Side-chain edits in a minibinder against flax TFB5

The target was general transcription and DNA repair factor IIH subunit TFB5 from Linum. Its site mixes strands with a stretch of helix, and nonpolar side chains with charged ones, so a binder had to bury oily surface without stranding polar groups. All structures and effects given here come from a structural model and are plausible but untested predictions.

Target: MVGNASTEGVFIACDILMAQLIIHMNDLKAPSEKFIVRVLDEKHLFVLPDAAGMIRKAISKSRKQNSFQRPS

Starting 90-residue binder: SRPIRFSIDPDDDDEVSENVRRVLRAMGIDVNVEEFIRLLKRKRFSLTGEVDEDGIVIRRVREPEENLEEVLRFGIRLADAMVRVYEEAQ

This is the structural model for those sequences.
């Protein structure tokens, strides 16, 4: 029995600043909670499937904070 | 505004969506698109993806193999093509 798990993950393509945010989020995780499998380049990451929701929310939140329609 | 979705499922014998073909053509795989899709299915490549203003989420499920690096490089080309198809549709 070889302990080969299927390689499954989520491919993330985003701008450079967003990739830096995601890498920073990963750096803050405890070793058992790291979620980045591979940093492919400055705009491309391969992450564990369980992290996809968290990452999508972080990207969406960041875009809303940087996009002003009207101040309240 | 609306996401563009595509999928390749190795267990599905149905036709592949036009979005998948458009993406492959944008990658320069326009002469042999059908043969390339058959190759992906033979390798058990499973891919679902969407692109919107927030980014791209691509899932891949496959048996363990030593070619992960090659698959991830392909993923970069695929993601760039998906963005181009999305931008052309807006």
């Amino acid at each position: 029995m070889v302990g080969n798990a299927s390689t499954e993950g989520v491919f993330i393509a985003c701008d450079i600043l967003m990739a830096q945010l995601i890498i920073h989020m990963n750096d803050l995780k405890a070793p058992s909670e790291k979620f980045i499998v591979r940093v492919l380049d400055e705009k491309h990451l391969f992450v564990l499937p369980d992290a996809a929701g968290m990452i999508r929310k972080a990207i969406s939140k960041s875009r809303k904070q940087n996009s002003f329609q009207r101040p309240s | 505004s609306r996401p563009i979705r595509f999928s390749i499922d190795p267990d599905d014998d149905d036709e592949v969506s036009e979005n998948v073909r458009r993406v492959l053509r944008a990658m320069g795989i326009d002469v042999n698109v059908e043969e390339f899709i058959r190759l992906l299915k033979r390798k058990r490549f499973s891919l679902t993806g969407e692109v919107d203003e927030d980014g791209i989420v691509i899932r891949r499920v496959r048996e363990p193999e030593e070619n992960l690096e090659e698959v991830l490089r392909f993923g970069i080309r695929l993601a760039d093509a998906m963005v181009r198809v999305y931008e052309e549709a807006q």

The starting binder, which had no reliable binding pose, was the first working design. Each round edited the working design and was compared with it.

Round 1 made R60K and P64R in the binder's third strand, where neither residue had assignable contacts. The pair was predicted to be neutral and was not kept. Binding geometry remained unresolved.

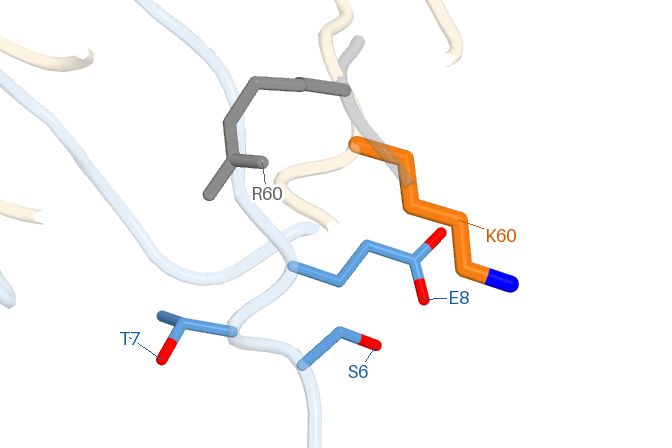
R60K near target Ser6, Thr7 and Glu8, with the old side chain gray, the new one orange and target residues blue. Each close-up shows one of several predicted models, with close polar atoms joined by dashes; the description keeps to bonds found in a majority of the models.

Round 2 placed aromatic rings on that still unanchored strand with R60Y and V61Y. Predicted affinity was essentially unchanged, no dependable pose emerged, and both were dropped.

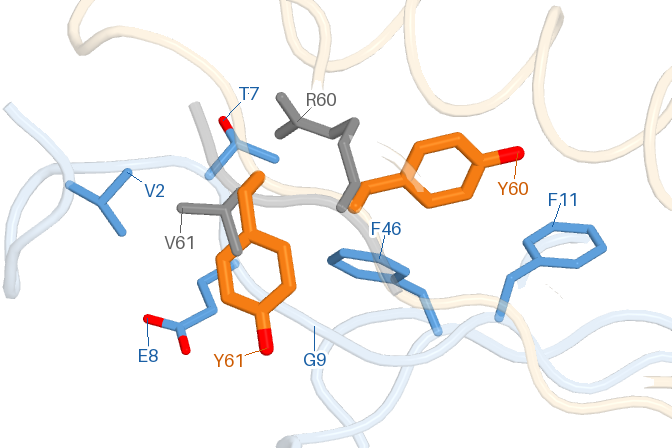
R60Y and V61Y with target Thr7, Glu8, Gly9, Phe11 and Phe46.

Round 3 combined D54E in a loop with R62M in the third strand, again without known contacts. Predicted affinity was lower, and the pair was discarded. With no settled pose, contacts could not explain why.

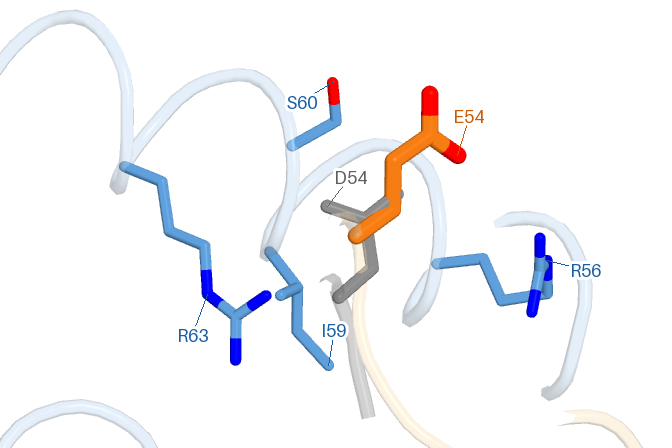
D54E beside target Arg56, Ile59, Ser60 and Arg63.

Round 4 tried E63V, replacing a third-strand acid that had no defined partner. This was predicted to be neutral and was not retained. Removing the charge did not by itself establish a pose.

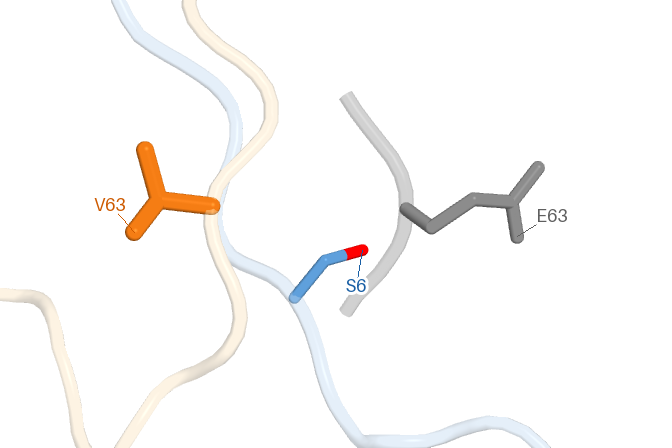
E63V near target Ser6, with the two binders superimposed.

Round 5 paired E63A with G75H in the third helix, where the glycine likewise had no defined partner. The modelled interface improved greatly, and this became the working design. A pose now emerged, with binder Ala63 hydrogen bonded backbone to backbone with target Thr7, and binder His75 against target Phe11. Alanine may have eased strand pairing while histidine supplied a ring for packing, but their shares were not separated.

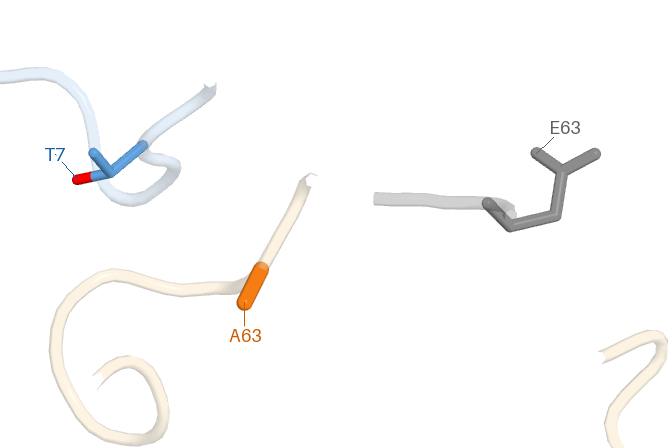
E63A beside target Thr7, with the two binders superimposed.

Round 6 made I58V and A63R. Binder Ile58 had grazed target Val10, Phe11, Ile12, Arg56 and Ile59, while Ala63 bonded to target Thr7. Predicted affinity was far lower, and the pair was rejected. The pose was lost, perhaps because a long, charged side chain disturbed the end of the paired strand.

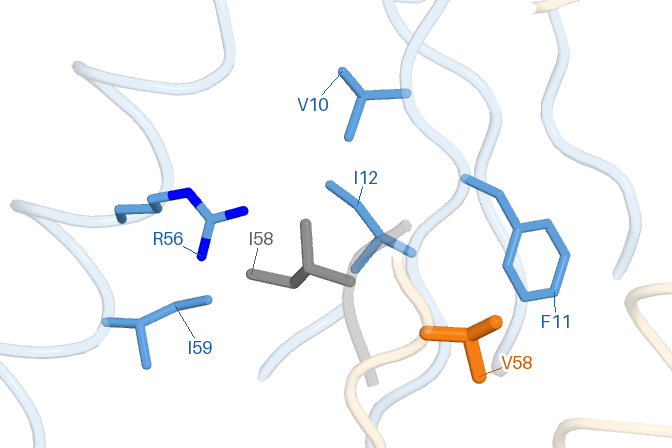
I58V, overlaid on the earlier pose, among target Val10, Phe11, Ile12, Arg56 and Ile59.

Round 7 introduced R59W and L72I. The backbone of binder Arg59 had bonded to target Phe11, and Leu72, in the third helix, rested on target Leu40 and Phe46. The pair was predicted to be strongly deleterious and was dropped. No reliable pose survived, possibly because tryptophan crowded the interface or isoleucine's branching spoiled the helix's fit.

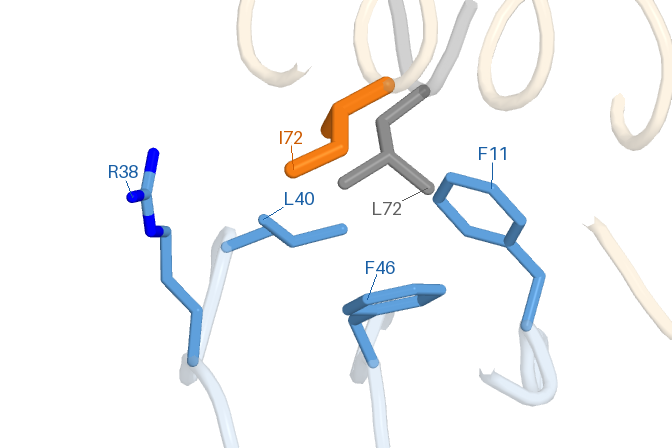
L72I with target Phe11, Arg38, Leu40 and Phe46.

Round 8 tested I56W and D80K. Binder Ile56, in a loop, lay against target Cys14 and Ile59, and Asp80, in the third helix, brushed target His44. The modelled interface held steady, and neither edit was kept. Trp56 additionally reached target Met18, while Lys80 stayed marginal, suggesting room for change at these edges but little reward.

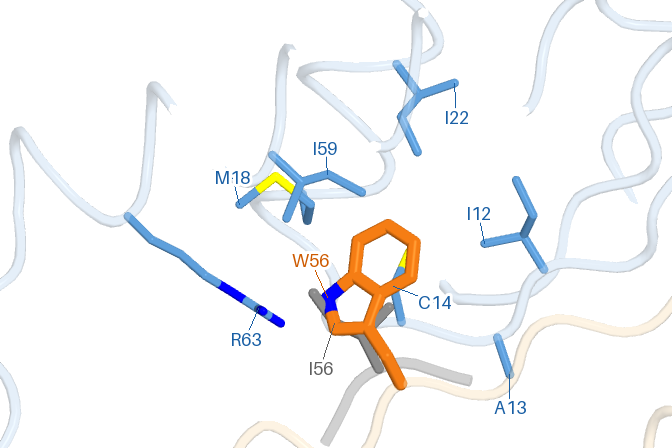
I56W near target Cys14, Met18 and Ile59.

Round 9 made S7T in the binder's first strand, where serine had no persistent target contact. Predicted affinity was higher, and the edit joined the working design. The threonine made no lasting contact either, so any explanation is indirect: its preference for strands may have steadied the binder's fold.

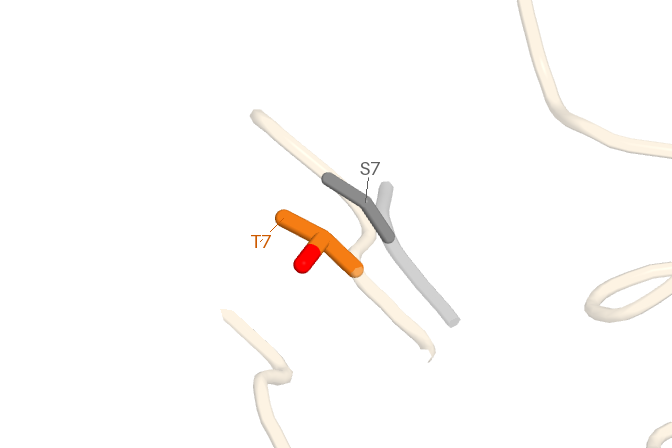
S7T, with the binders superimposed and no target residue close enough to show.

Round 10 combined D52W with I58V. The binder's loop residue Asp52 had no stable partner, and Ile58 now leaned on target Arg56. The modelled interface deteriorated, and the pair was discarded. Trp52 took up contact with target Arg56, Val58 only skimmed target Val10 and Phe11, and binder Asp80 lost a hydrogen bond to target His44. The added ring apparently did not offset these losses.

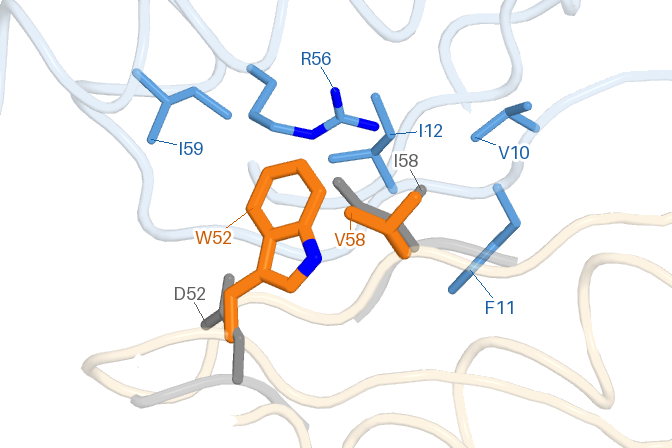
I58V and D52W with target Val10, Phe11, Ile12, Arg56 and Ile59.

Round 11 tried R62K, at a binder arginine lying against target Glu8. The edit was predicted to be neutral and was not adopted. Lysine touched target Ser6 and Glu8, and probably served equally well because it kept a positive charge near the acid.

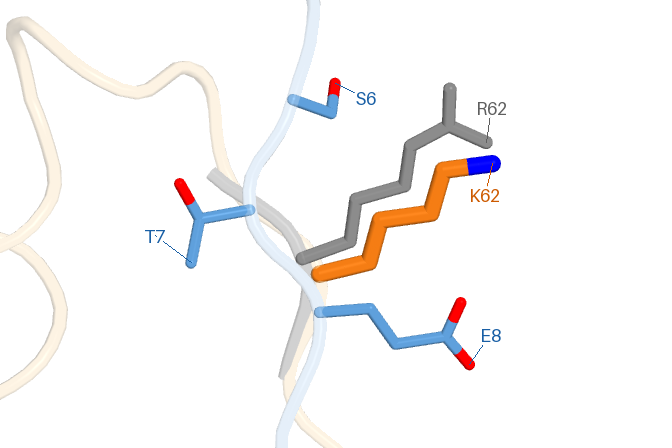
R62K beside target Ser6, Thr7 and Glu8.

Round 12 made L68A and E69M in the third helix. Binder Leu68 had sat on target Thr7 and Phe46, and Glu69 formed a salt bridge with target Arg38. Predicted affinity was much lower, and both were rejected. Ala68 made no steady contact, and Met69 merely lay against the arginine. Lost nonpolar packing and lost charge pairing could both have contributed.

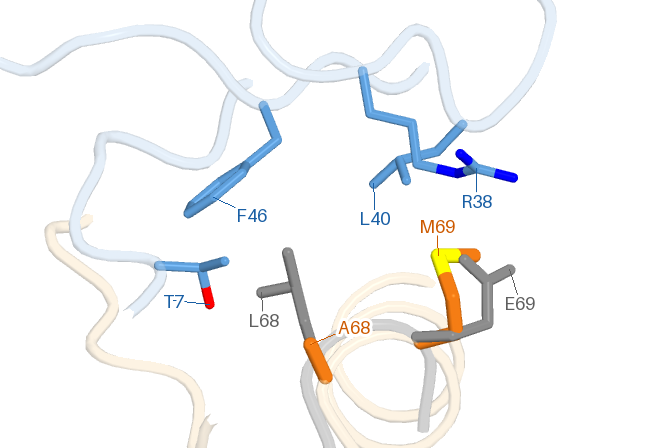
L68A and E69M with target Thr7, Arg38, Leu40 and Phe46.

Round 13 paired G49A with R59M. Binder Gly49, in the second strand, had no regular target contact, and Arg59 bonded through its backbone to target Phe11. The pair was predicted to be highly beneficial and entered the working design. Met59 kept that bond and also packed against the ring, a plausible role for a flexible, nonpolar side chain. Ala49 still lacked contacts but may have stiffened the fold, so neither edit earned sole credit.

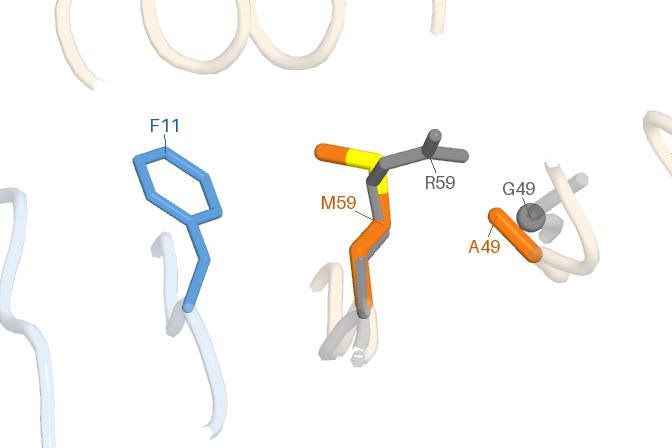
R59M and G49A with target Phe11.

Round 14 introduced K43N in the second helix and E65R in the third. Binder Lys43 had no lasting partner, whereas Glu65 both touched target Ala5 and bonded to its backbone. Predicted affinity was about the same, and the pair was left behind. Asn43 made no steady contact, and Arg65 kept only the backbone bond. Binder Asp80 lost its bond to target His44, suggesting that bond was dispensable.

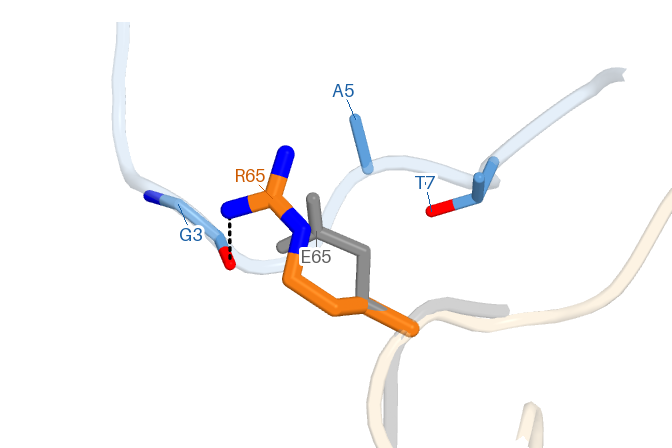
E65R near target Gly3, Ala5 and Thr7.

Round 15 tested V61T and I76R. Binder Val61 had bonded to the backbone of target Gly9 and contacted target Phe46, while Ile76, in the third helix, nestled against target Phe11, Leu40 and His44. The modelled interface deteriorated sharply, and the edits were dropped. Thr61 kept only its backbone bond. Arg76 still touched target His44 and gained a salt bridge to target Asp41, but left the nonpolar residues. Binder Leu68 also lost its packing. New contacts elsewhere, including binder Asp52 pairing with target Arg63, apparently could not replace the hydrophobic ones.

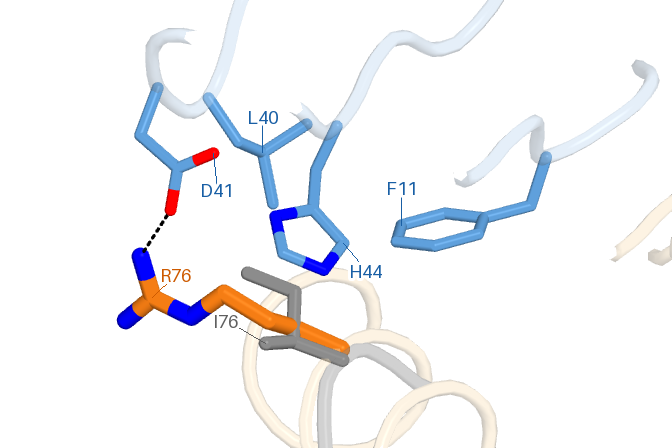
I76R among target Phe11, Leu40, Asp41 and His44.

Round 16 made E65R alone, at the glutamate touching and bonded to target Ala5. The charge reversal was predicted to be neutral and was not kept. Packing disappeared but the backbone bond persisted, implying that the main chain mattered more here.

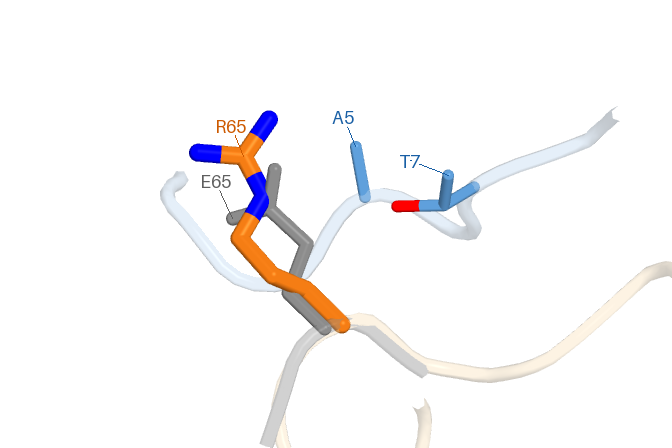
E65R beside target Ala5 and Thr7.

Round 17 combined L68Y with A79F in the third helix. Binder Leu68 had contacted target Thr7 and Phe46, and Ala79 target Phe11. Predicted affinity was far lower, and the pair was rejected. The pose became unreliable, probably because one or both rings overfilled a close-fitting surface.

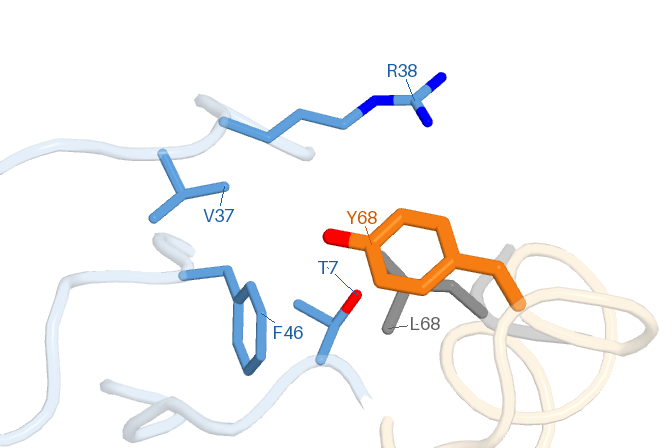
L68Y with target Thr7, Val37, Arg38 and Phe46.

Round 18 made A63P and E66D. Binder Ala63 had bonded to the backbone of target Thr7, and Glu66, in the third helix, just reached target Ala5. The pair was predicted to be deleterious and was discarded. Pro63 touched target Thr7 without the bond, consistent with proline's missing amide hydrogen, and Asp66 made no steady contact. Binder Glu65 and Asp80 also lost their hydrogen bonds, and Leu68 left target Thr7.

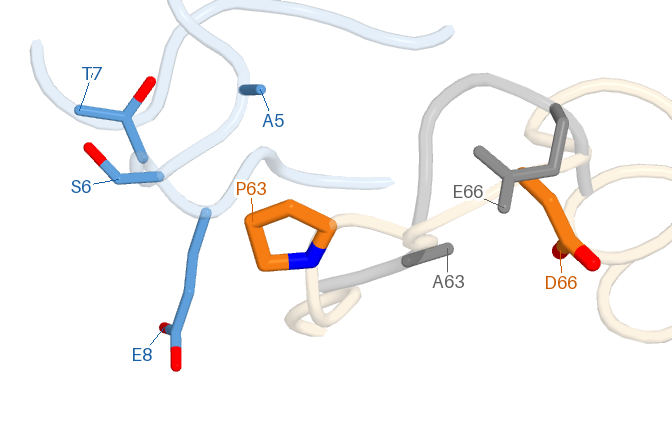
A63P and E66D with target Ala5, Ser6, Thr7 and Glu8.

The best design was the working design from round 13, carrying S7T, G49A, R59M, E63A and G75H. Its modelled interface was confidently placed and far better than the start.

Final binder: SRPIRFTIDPDDDDEVSENVRRVLRAMGIDVNVEEFIRLLKRKRFSLTAEVDEDGIVIMRVRAPEENLEEVLRFHIRLADAMVRVYEEAQ

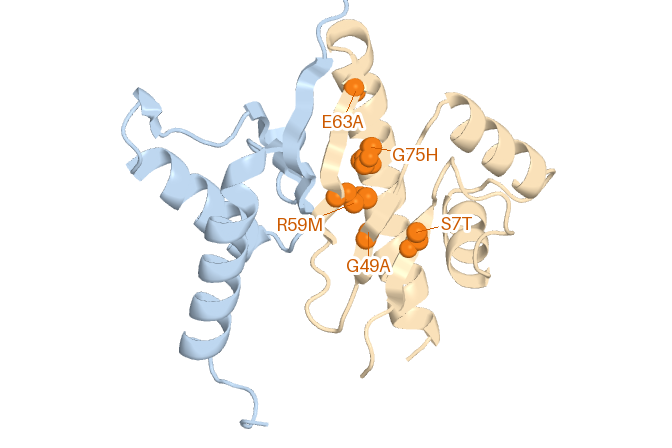
The final complex, with the target pale blue, the binder pale orange and side chains changed from the start as orange spheres.

The predictions favor a binder that extends the target's sheet, with the backbones of binder Val57, Met59, Val61, Ala63 and Glu65 bonding to target Ala13, Phe11, Gly9, Thr7 and Ala5, respectively. They also favor close packing over target Phe11, Leu40 and Phe46, supplied by medium-sized nonpolar side chains at binder positions 59, 61, 68, 72 and 76, histidine at 75 and alanine at 79. Around this patch, the preferred design kept isoleucines at 56 and 58, a small residue at 63, a base at 62 for target Glu8 and an acid at 69 for target Arg38. Binder positions 56, 65 and 80 appeared tolerant. Although mostly drawn from paired edits, the predictions argue against large aromatics at 59, 68 or 79, alanine at 68, polar side chains at 61 or 76, and proline or arginine at 63.